Q: An arginine sits at the very end of the target's chain, on a site made of helix, strand and loop. The protein is 3-methyl-2-oxobutanoate hydroxymethyltransferase from a Flavobacteriaceae bacterium, possibly just one domain of it.

The target sequence is MQFTKRTLIVLMIFSIGSLFGQSKPSDLVKTFFEDFHRQDTLQLANHFVSDAVMKSISQDATGQTKISTLAIERFVQSIGSMPSNRKFEEKILAYEVKEDGLMAKVWTPYEFYIDQKLSHTVVNLFVLSKINEEWKIVFLIDTRYR

The starting minibinder, 65 residues long, is SLSEEEKEKKIQKIMKEADAFEAEMDRLYEEWEKNGGSPEEKEALNQRYNPEQWSFDFRIAEVNQ

Modelled complex:
């Protein structure tokens, strides 16, 4: 008789189910970076609302500010296209959160490394909305430095 | 090893090449959209764009060694 094993399995399943009902704004952003790192294009896209806006701020070669608007599909496909023979690392330096009920912002300075060499530094501002008990990205803007 | 000045010159050259590439690709995507936006042609543009845009980041990382 294996009553004790069956009881433990039921309790473990029940406990896991209870934990899935909670999420913080920073948990969404941590999952975003996990999906980014795995190049999981489907899950990466799923973090955005359908009409989300993505922008990137950088300097052109002359030092002038350049602002680009990115289609989410192109962003996601770009991440999925990074060659598998290169090793990349996202070193997230902070998760700075402000939350107001149905809205949150998350500020993430980070460094991007390719083969252990610094490629660029980034600061993200994620603007999130709570929709059906899930945080979704409605606006994402970054600054990029070489 | 390169001096900091030599690194900066190399990075600036890579950035000029990246700027030119982005401008050309933006022009091609605009033309594709005006010509009916076929998914097959978009995929061909994506296959040119995606690996090349990454190459600039790889080259910058190599300079910062």
């Amino acid at each position: 008789m294996q009553f004790t094993k069956r009881t433990l399995i039921v309790l473990m399943i029940f406990s896991i189910g209870s934990l899935f009902g909670q999420s913080k704004p920073s948990d969404l952003v941590k999952t975003f970076f996990e999906d980014f790192h795995r190049q999981d294009t489907l899950q990466l896209a799923n973090h955005f609302v359908s009409d989300a806006v993505m922008k990137s701020i950088s300097q052109d070669a002359t030092g002038q500010t350049k602002i680009s608007t990115l289609a989410i599909e192109r962003f996601v496909q770009s991440i999925g296209s990074m060659p598998s023979n290169r090793k990349f690392e996202e070193k997230i330096l902070a998760y700075e959160v402000k939350e107001d009920g149905l809205m949150a912002k998350v500020w993430t300075p980070y460094e991007f490394y390719i083969d252990q060499k610094l490629s660029h530094t980034v600061v993200n501002l994620f603007v999130l909305s709570k929709i059906n008990e899930e945080w979704k990205i409605v606006f994402l803007i970054d600054t990029r430095y070489r | 090893s390169l001096s900091e000045e030599e690194k900066e010159k190399k990075i600036q050259k890579i950035m000029k090449e990246a700027d030119a590439f982005e401008a050309e690709m933006d022009r091609l995507y605009e033309e594709w959209e005006k010509n009916g936006g076929s998914p097959e042609e978009k995929e061909a543009l994506n296959q040119r764009y995606n690996p090349e845009q990454w190459s600039f980041d790889f080259r910058i990382a190599e300079v910062n060694q």

What kind of evidence are we discussing?

A: Every structure and outcome is a computer prediction, and none is measured. Each step mutates the binder and is compared with the reference, the best design so far. The binder has two helices, and the second makes most of the contacts.

Q: The first step combines M15E and F58A. In helix 1, M15 rests on the target's A61, while F58 in helix 2 lies against the target's M82, P83, R86 and I114. What happens?

A: The predicted effect is neutral. E15 reaches the target's terminal arginine, R146, and A58 keeps only R86 and I114. The binder's W54 picks up P83 and its Y49 meets the target's R74, which may offset the missing ring. The starting design remains the reference.

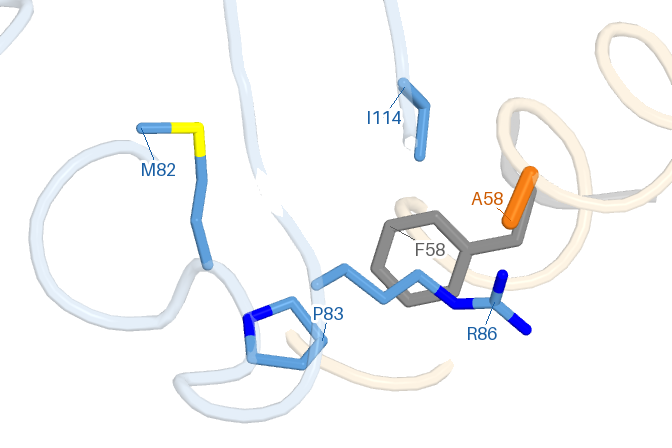
F58A beside the target's M82, P83, R86 and I114, with the old side chain gray, the new one orange and target residues blue. In every panel, a dashed line is a polar contact in that particular model; some don't hold up in repeat predictions, and the text doesn't count them.

Q: What about E22K, in helix 1, where the glutamate only grazes the target's K66?

A: The prediction is essentially unchanged. K22 finds no lasting partner, so this charge probably lies too far out to matter.

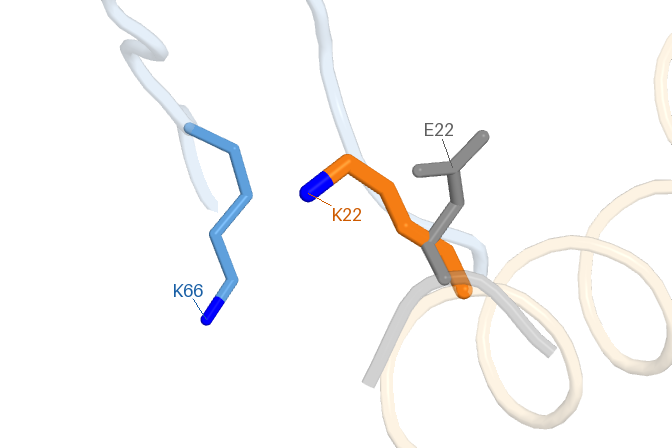
E22K with the target's K66.

Q: Next come N50F and F58Y, both in helix 2. N50 touches the target's S81, and F58 has the four partners we just saw.

A: The predicted effect is strongly positive, and this becomes the reference. F50 spreads over Q77, S78 and S81 on the target's helix. Y58 keeps R86, the binder's W54 gains P83, and its N46 loses a hydrogen bond to the target's Q77. A broad ring covering more of that helix is a plausible explanation, but neither mutation is tested alone.

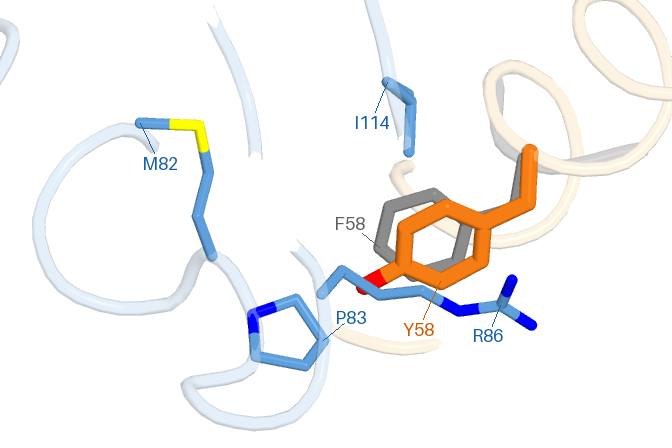
F58Y with the target's M82, P83, R86 and I114.

Q: How do I11V and A61V fare together? I11 in helix 1 brushes the target's R146, and the binder's A61 in helix 2 sits against the target's K117 and S119.

A: Here the predicted effect is strongly negative. The complex has no reliable modelled arrangement, so new contacts cannot be read. Branched valine may crowd the target's strand and suits a helix less than alanine does, though I11V could contribute.

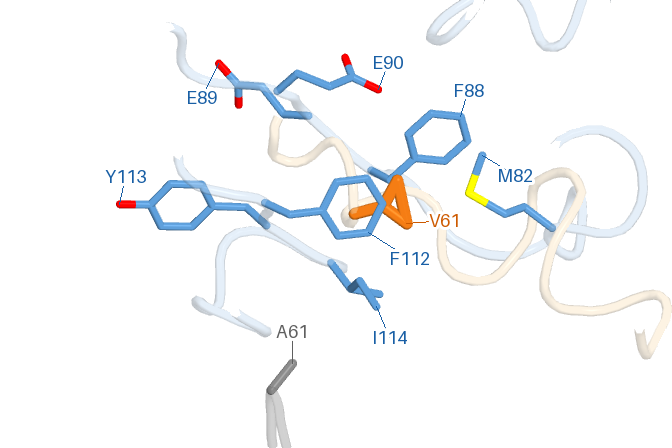
A61V laid onto the reference pose, with the target's M82, F88, E89, E90, F112, Y113 and I114.

Q: And A61F alone, replacing that same alanine against K117 and S119?

A: It has a negative predicted effect. The ring keeps both partners and adds the target's I114, but the binder's W54 loses the target's F112 and its D19 leaves the target's D60. Extra bulk seems to shift the binder, gaining contact in one place at a cost elsewhere.

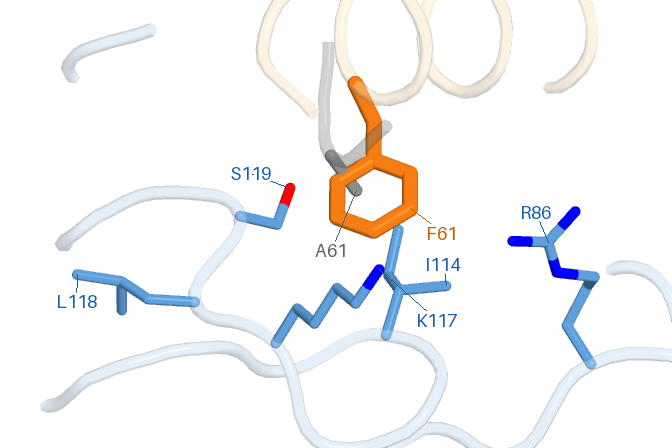
A61F with the target's R86, I114, K117, L118 and S119.

Q: In helix 1, Y29 lies against the target's R74 and hydrogen bonds to it. What does Y29F do?

A: The predicted effect is negligible. The ring stays on R74 without the hydrogen bond, suggesting that the hydroxyl adds little.

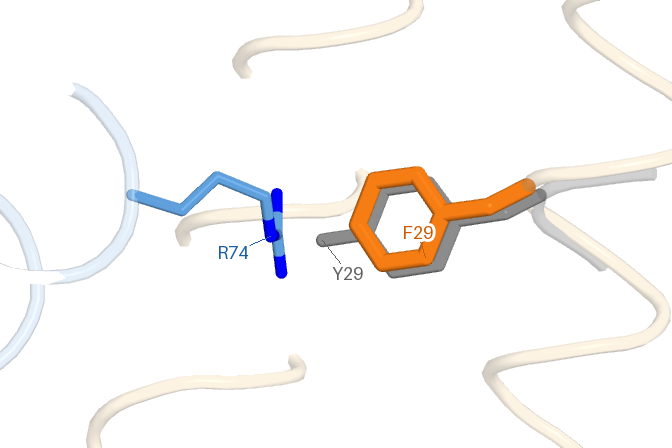
Y29F with the target's R74.

Q: What of Q12H, also in helix 1? The glutamine makes only glancing contact with the target's A61.

A: It comes out neutral in the prediction. H12 settles against that alanine and hydrogen bonds to its backbone, but an exposed bond may gain little over bonding to water.

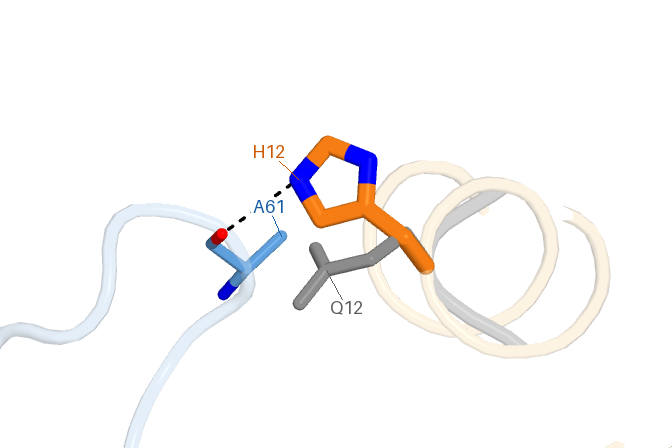
Q12H with the target's A61.

Q: Now take A61R with E62V. The binder's A61 touches the target's K117 and S119, and its neighbour E62 also rests on K117.

A: A large negative effect is predicted, and no dependable pose emerges. Arginine brings bulk and positive charge next to the target's lysine, while valine removes an acid that could balance it. Either could be responsible, although crowding would fit all three replacements of this alanine.

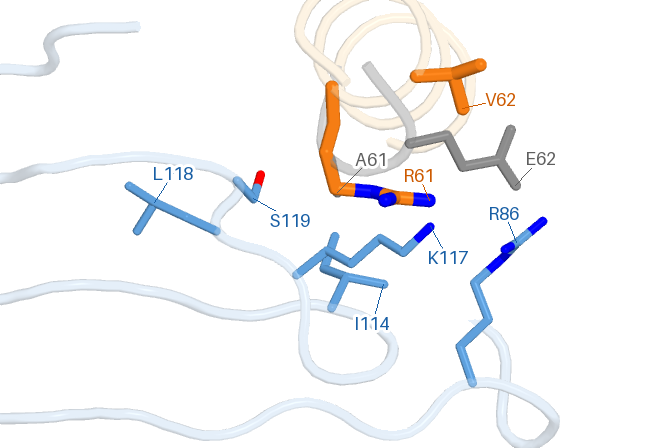
A61R and E62V with the target's R86, I114, K117, L118 and S119.

Q: I60 in helix 2 contacts the target's S119 and R146. Does I60V change anything?

A: No real effect is predicted. Valine reaches both partners, so isoleucine's extra carbon appears dispensable.

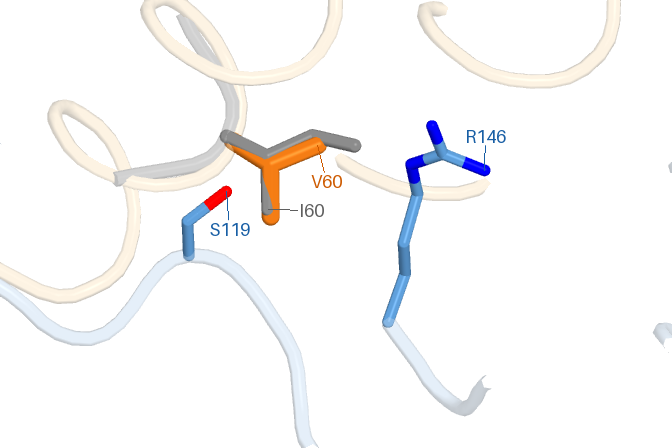
I60V with the target's S119 and R146.

Q: What about I11L with Q53E? I11 skims the target's R146, and Q53 in helix 2 hydrogen bonds to the target's S78.

A: Together their predicted effect is neutral. L11 makes fuller contact with R146, and the binder's Q12 bonds to the backbone of the target's A61, while E53 has no stable partner. These changes may cancel, or each may be minor.

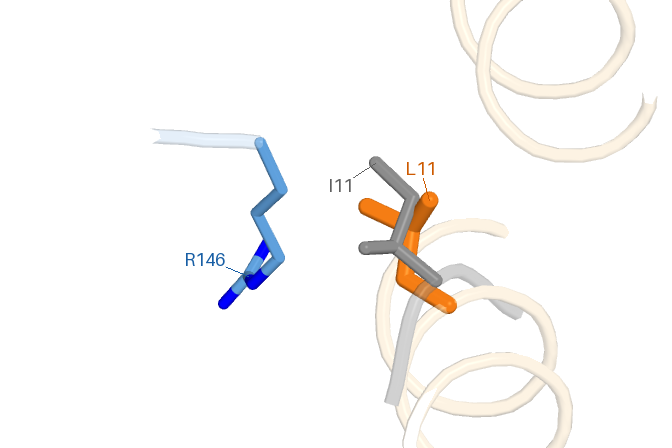
I11L with the target's R146.

Q: A18 in helix 1 has no consistent contact with the target. What comes of A18E?

A: The predicted effect is positive. E18 forms a salt bridge with the target's R146, and since nothing else is mutated, that charge pair is the likely reason. Glutamate offers reach and negative charge, both of which alanine lacks. The reference now carries N50F, F58Y and A18E.

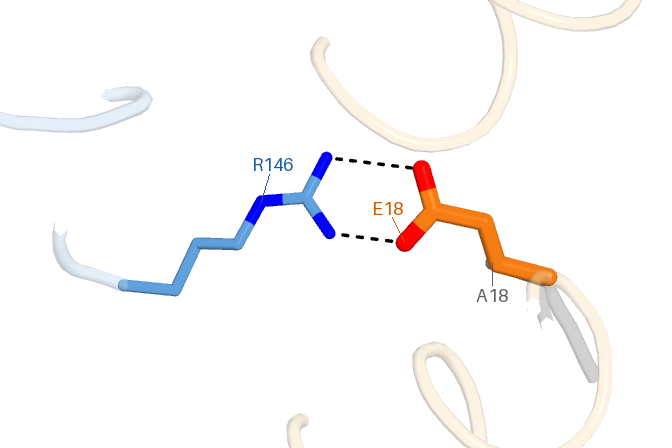
A18E with the target's R146.

Q: Suppose I60V is made in this reference, where I60 touches only the target's R146?

A: Again the predicted effect is neutral. Valine holds that contact, although the binder's E62 stops lying against the target's K117. Either branched side chain seems adequate.

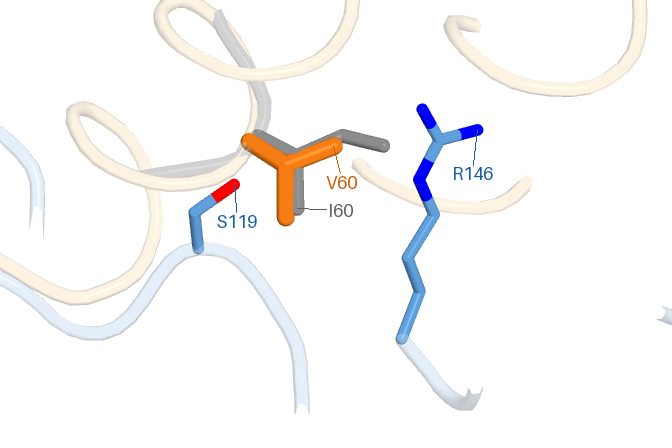
I60V with the target's S119 and R146.

Q: And S1G? The serine is in the loop at the binder's tip, with no regular target partner.

A: The prediction does not move appreciably. Glycine has no partner either, as expected away from the interface.

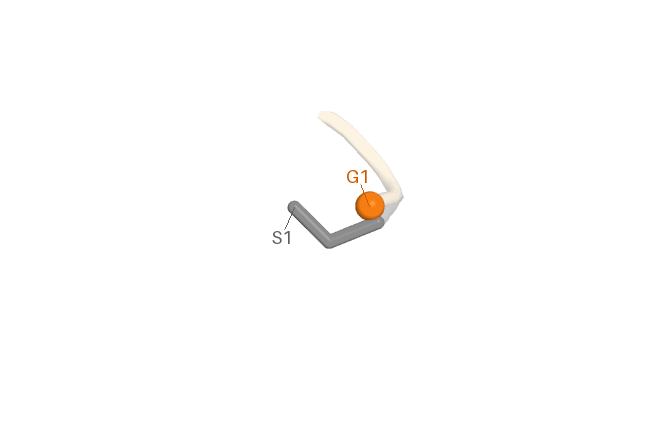
S1G, with no target residue near enough to be drawn.

Q: How does Q12K do, given the glutamine's faint contact with the target's A61?

A: Its predicted effect is negligible. Lysine is just as loosely engaged, and with histidine also tolerated, this position seems to accept varied polar residues.

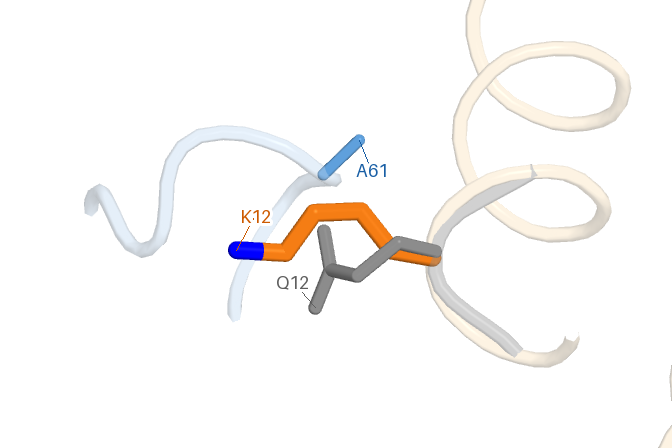
Q12K with the target's A61.

Q: D57M and N64W are both in helix 2. D57 has a salt bridge to the target's R146 and a backbone hydrogen bond to its S119. N64 hydrogen bonds to the backbone of the target's L118. What follows?

A: The predicted effect is negative, and large. M57 only brushes the target's I114, S119, H120, R144 and R146, and W64 rests on R146. The binder's Y58 gains a hydrogen bond to the target's R86, but all three original polar links are gone. Their loss probably loosens the hold on the strand, though the two mutations cannot be separated here.

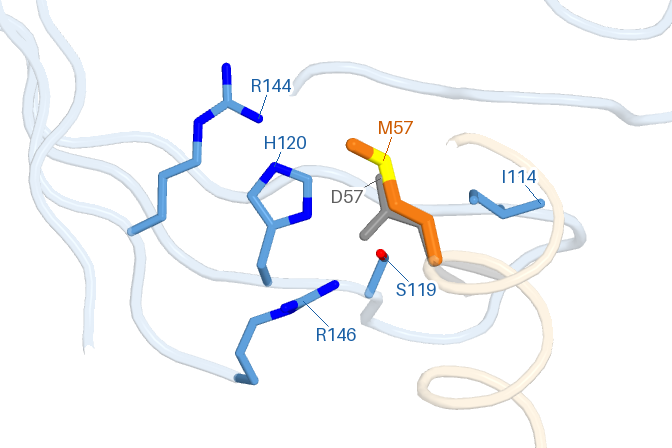
D57M with the target's I114, S119, H120, R144 and R146.

Q: What if D57L alone replaces that aspartate, with its links to S119 and R146?

A: The prediction shows a negative effect. Leucine keeps the backbone bond and lies against the target's H120, but cannot form the salt bridge. Nonpolar contact apparently does not replace the charge, which also fits the methionine variant.

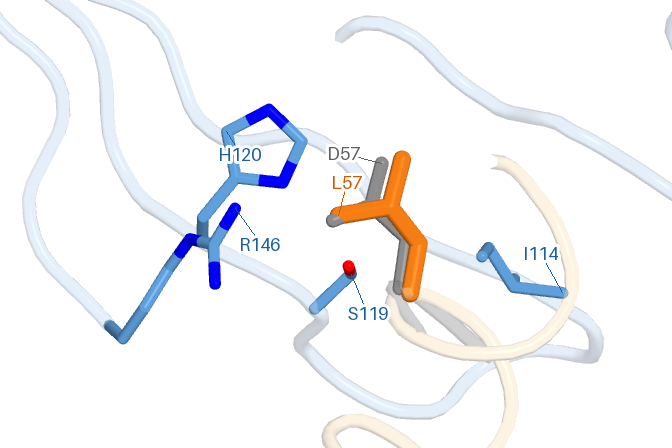
D57L with the target's I114, S119, H120 and R146.

Q: Then there is W54M in helix 2. The tryptophan nestles against the target's S78, I79, M82, P83 and F112, and hydrogen bonds to S81 and the backbone of S78.

A: For this one the predicted effect is negative. Methionine retains only M82. The binder's F50 also loses the target's R74, and its Q53 loses the bond to S78. A slim, flexible chain presumably cannot fill the space or supply the hydrogen bonding of tryptophan's ring.

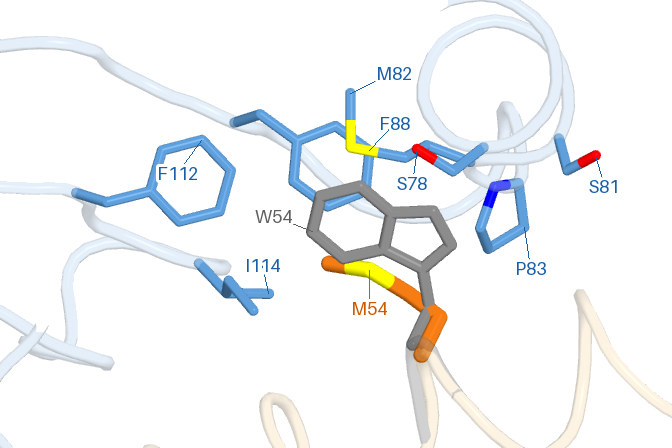
W54M with the target's S78, S81, M82, P83, F88, F112 and I114.

Q: Which design is best overall?

A: The one carrying A18E, N50F and F58Y. Its predicted binding is much better than the starting design's, and its interface is modelled with confidence.

Its sequence is SLSEEEKEKKIQKIMKEEDAFEAEMDRLYEEWEKNGGSPEEKEALNQRYFPEQWSFDYRIAEVNQ

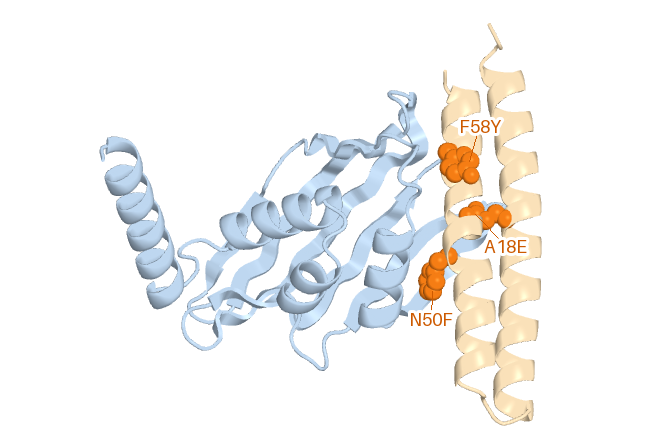
The whole final complex, with the target pale blue, the binder pale orange and side chains that differ from the start as orange spheres.

Q: So what does this target want from a binder?

A: The predictions favor tryptophan at binder position 54, filling the patch around the target's I79, M82 and F112. They favor phenylalanine at 50 against the target's helix together with tyrosine at 58 by its R86, a gain that belongs to the pair. They also favor acids at binder positions 18 and 57, both pairing with the target's R146.

Along the target's strand at K117 to S119, they favor a small alanine at binder position 61. The binder's E62 and N64 make polar links there and are reasonable to keep, though neither is tested alone. Binder positions 1, 12, 22, 29 and 60 tolerate the replacements tried. The changes to avoid, by these predictions, are added bulk at 61, a nonpolar residue at 57 and loss of the ring at 54.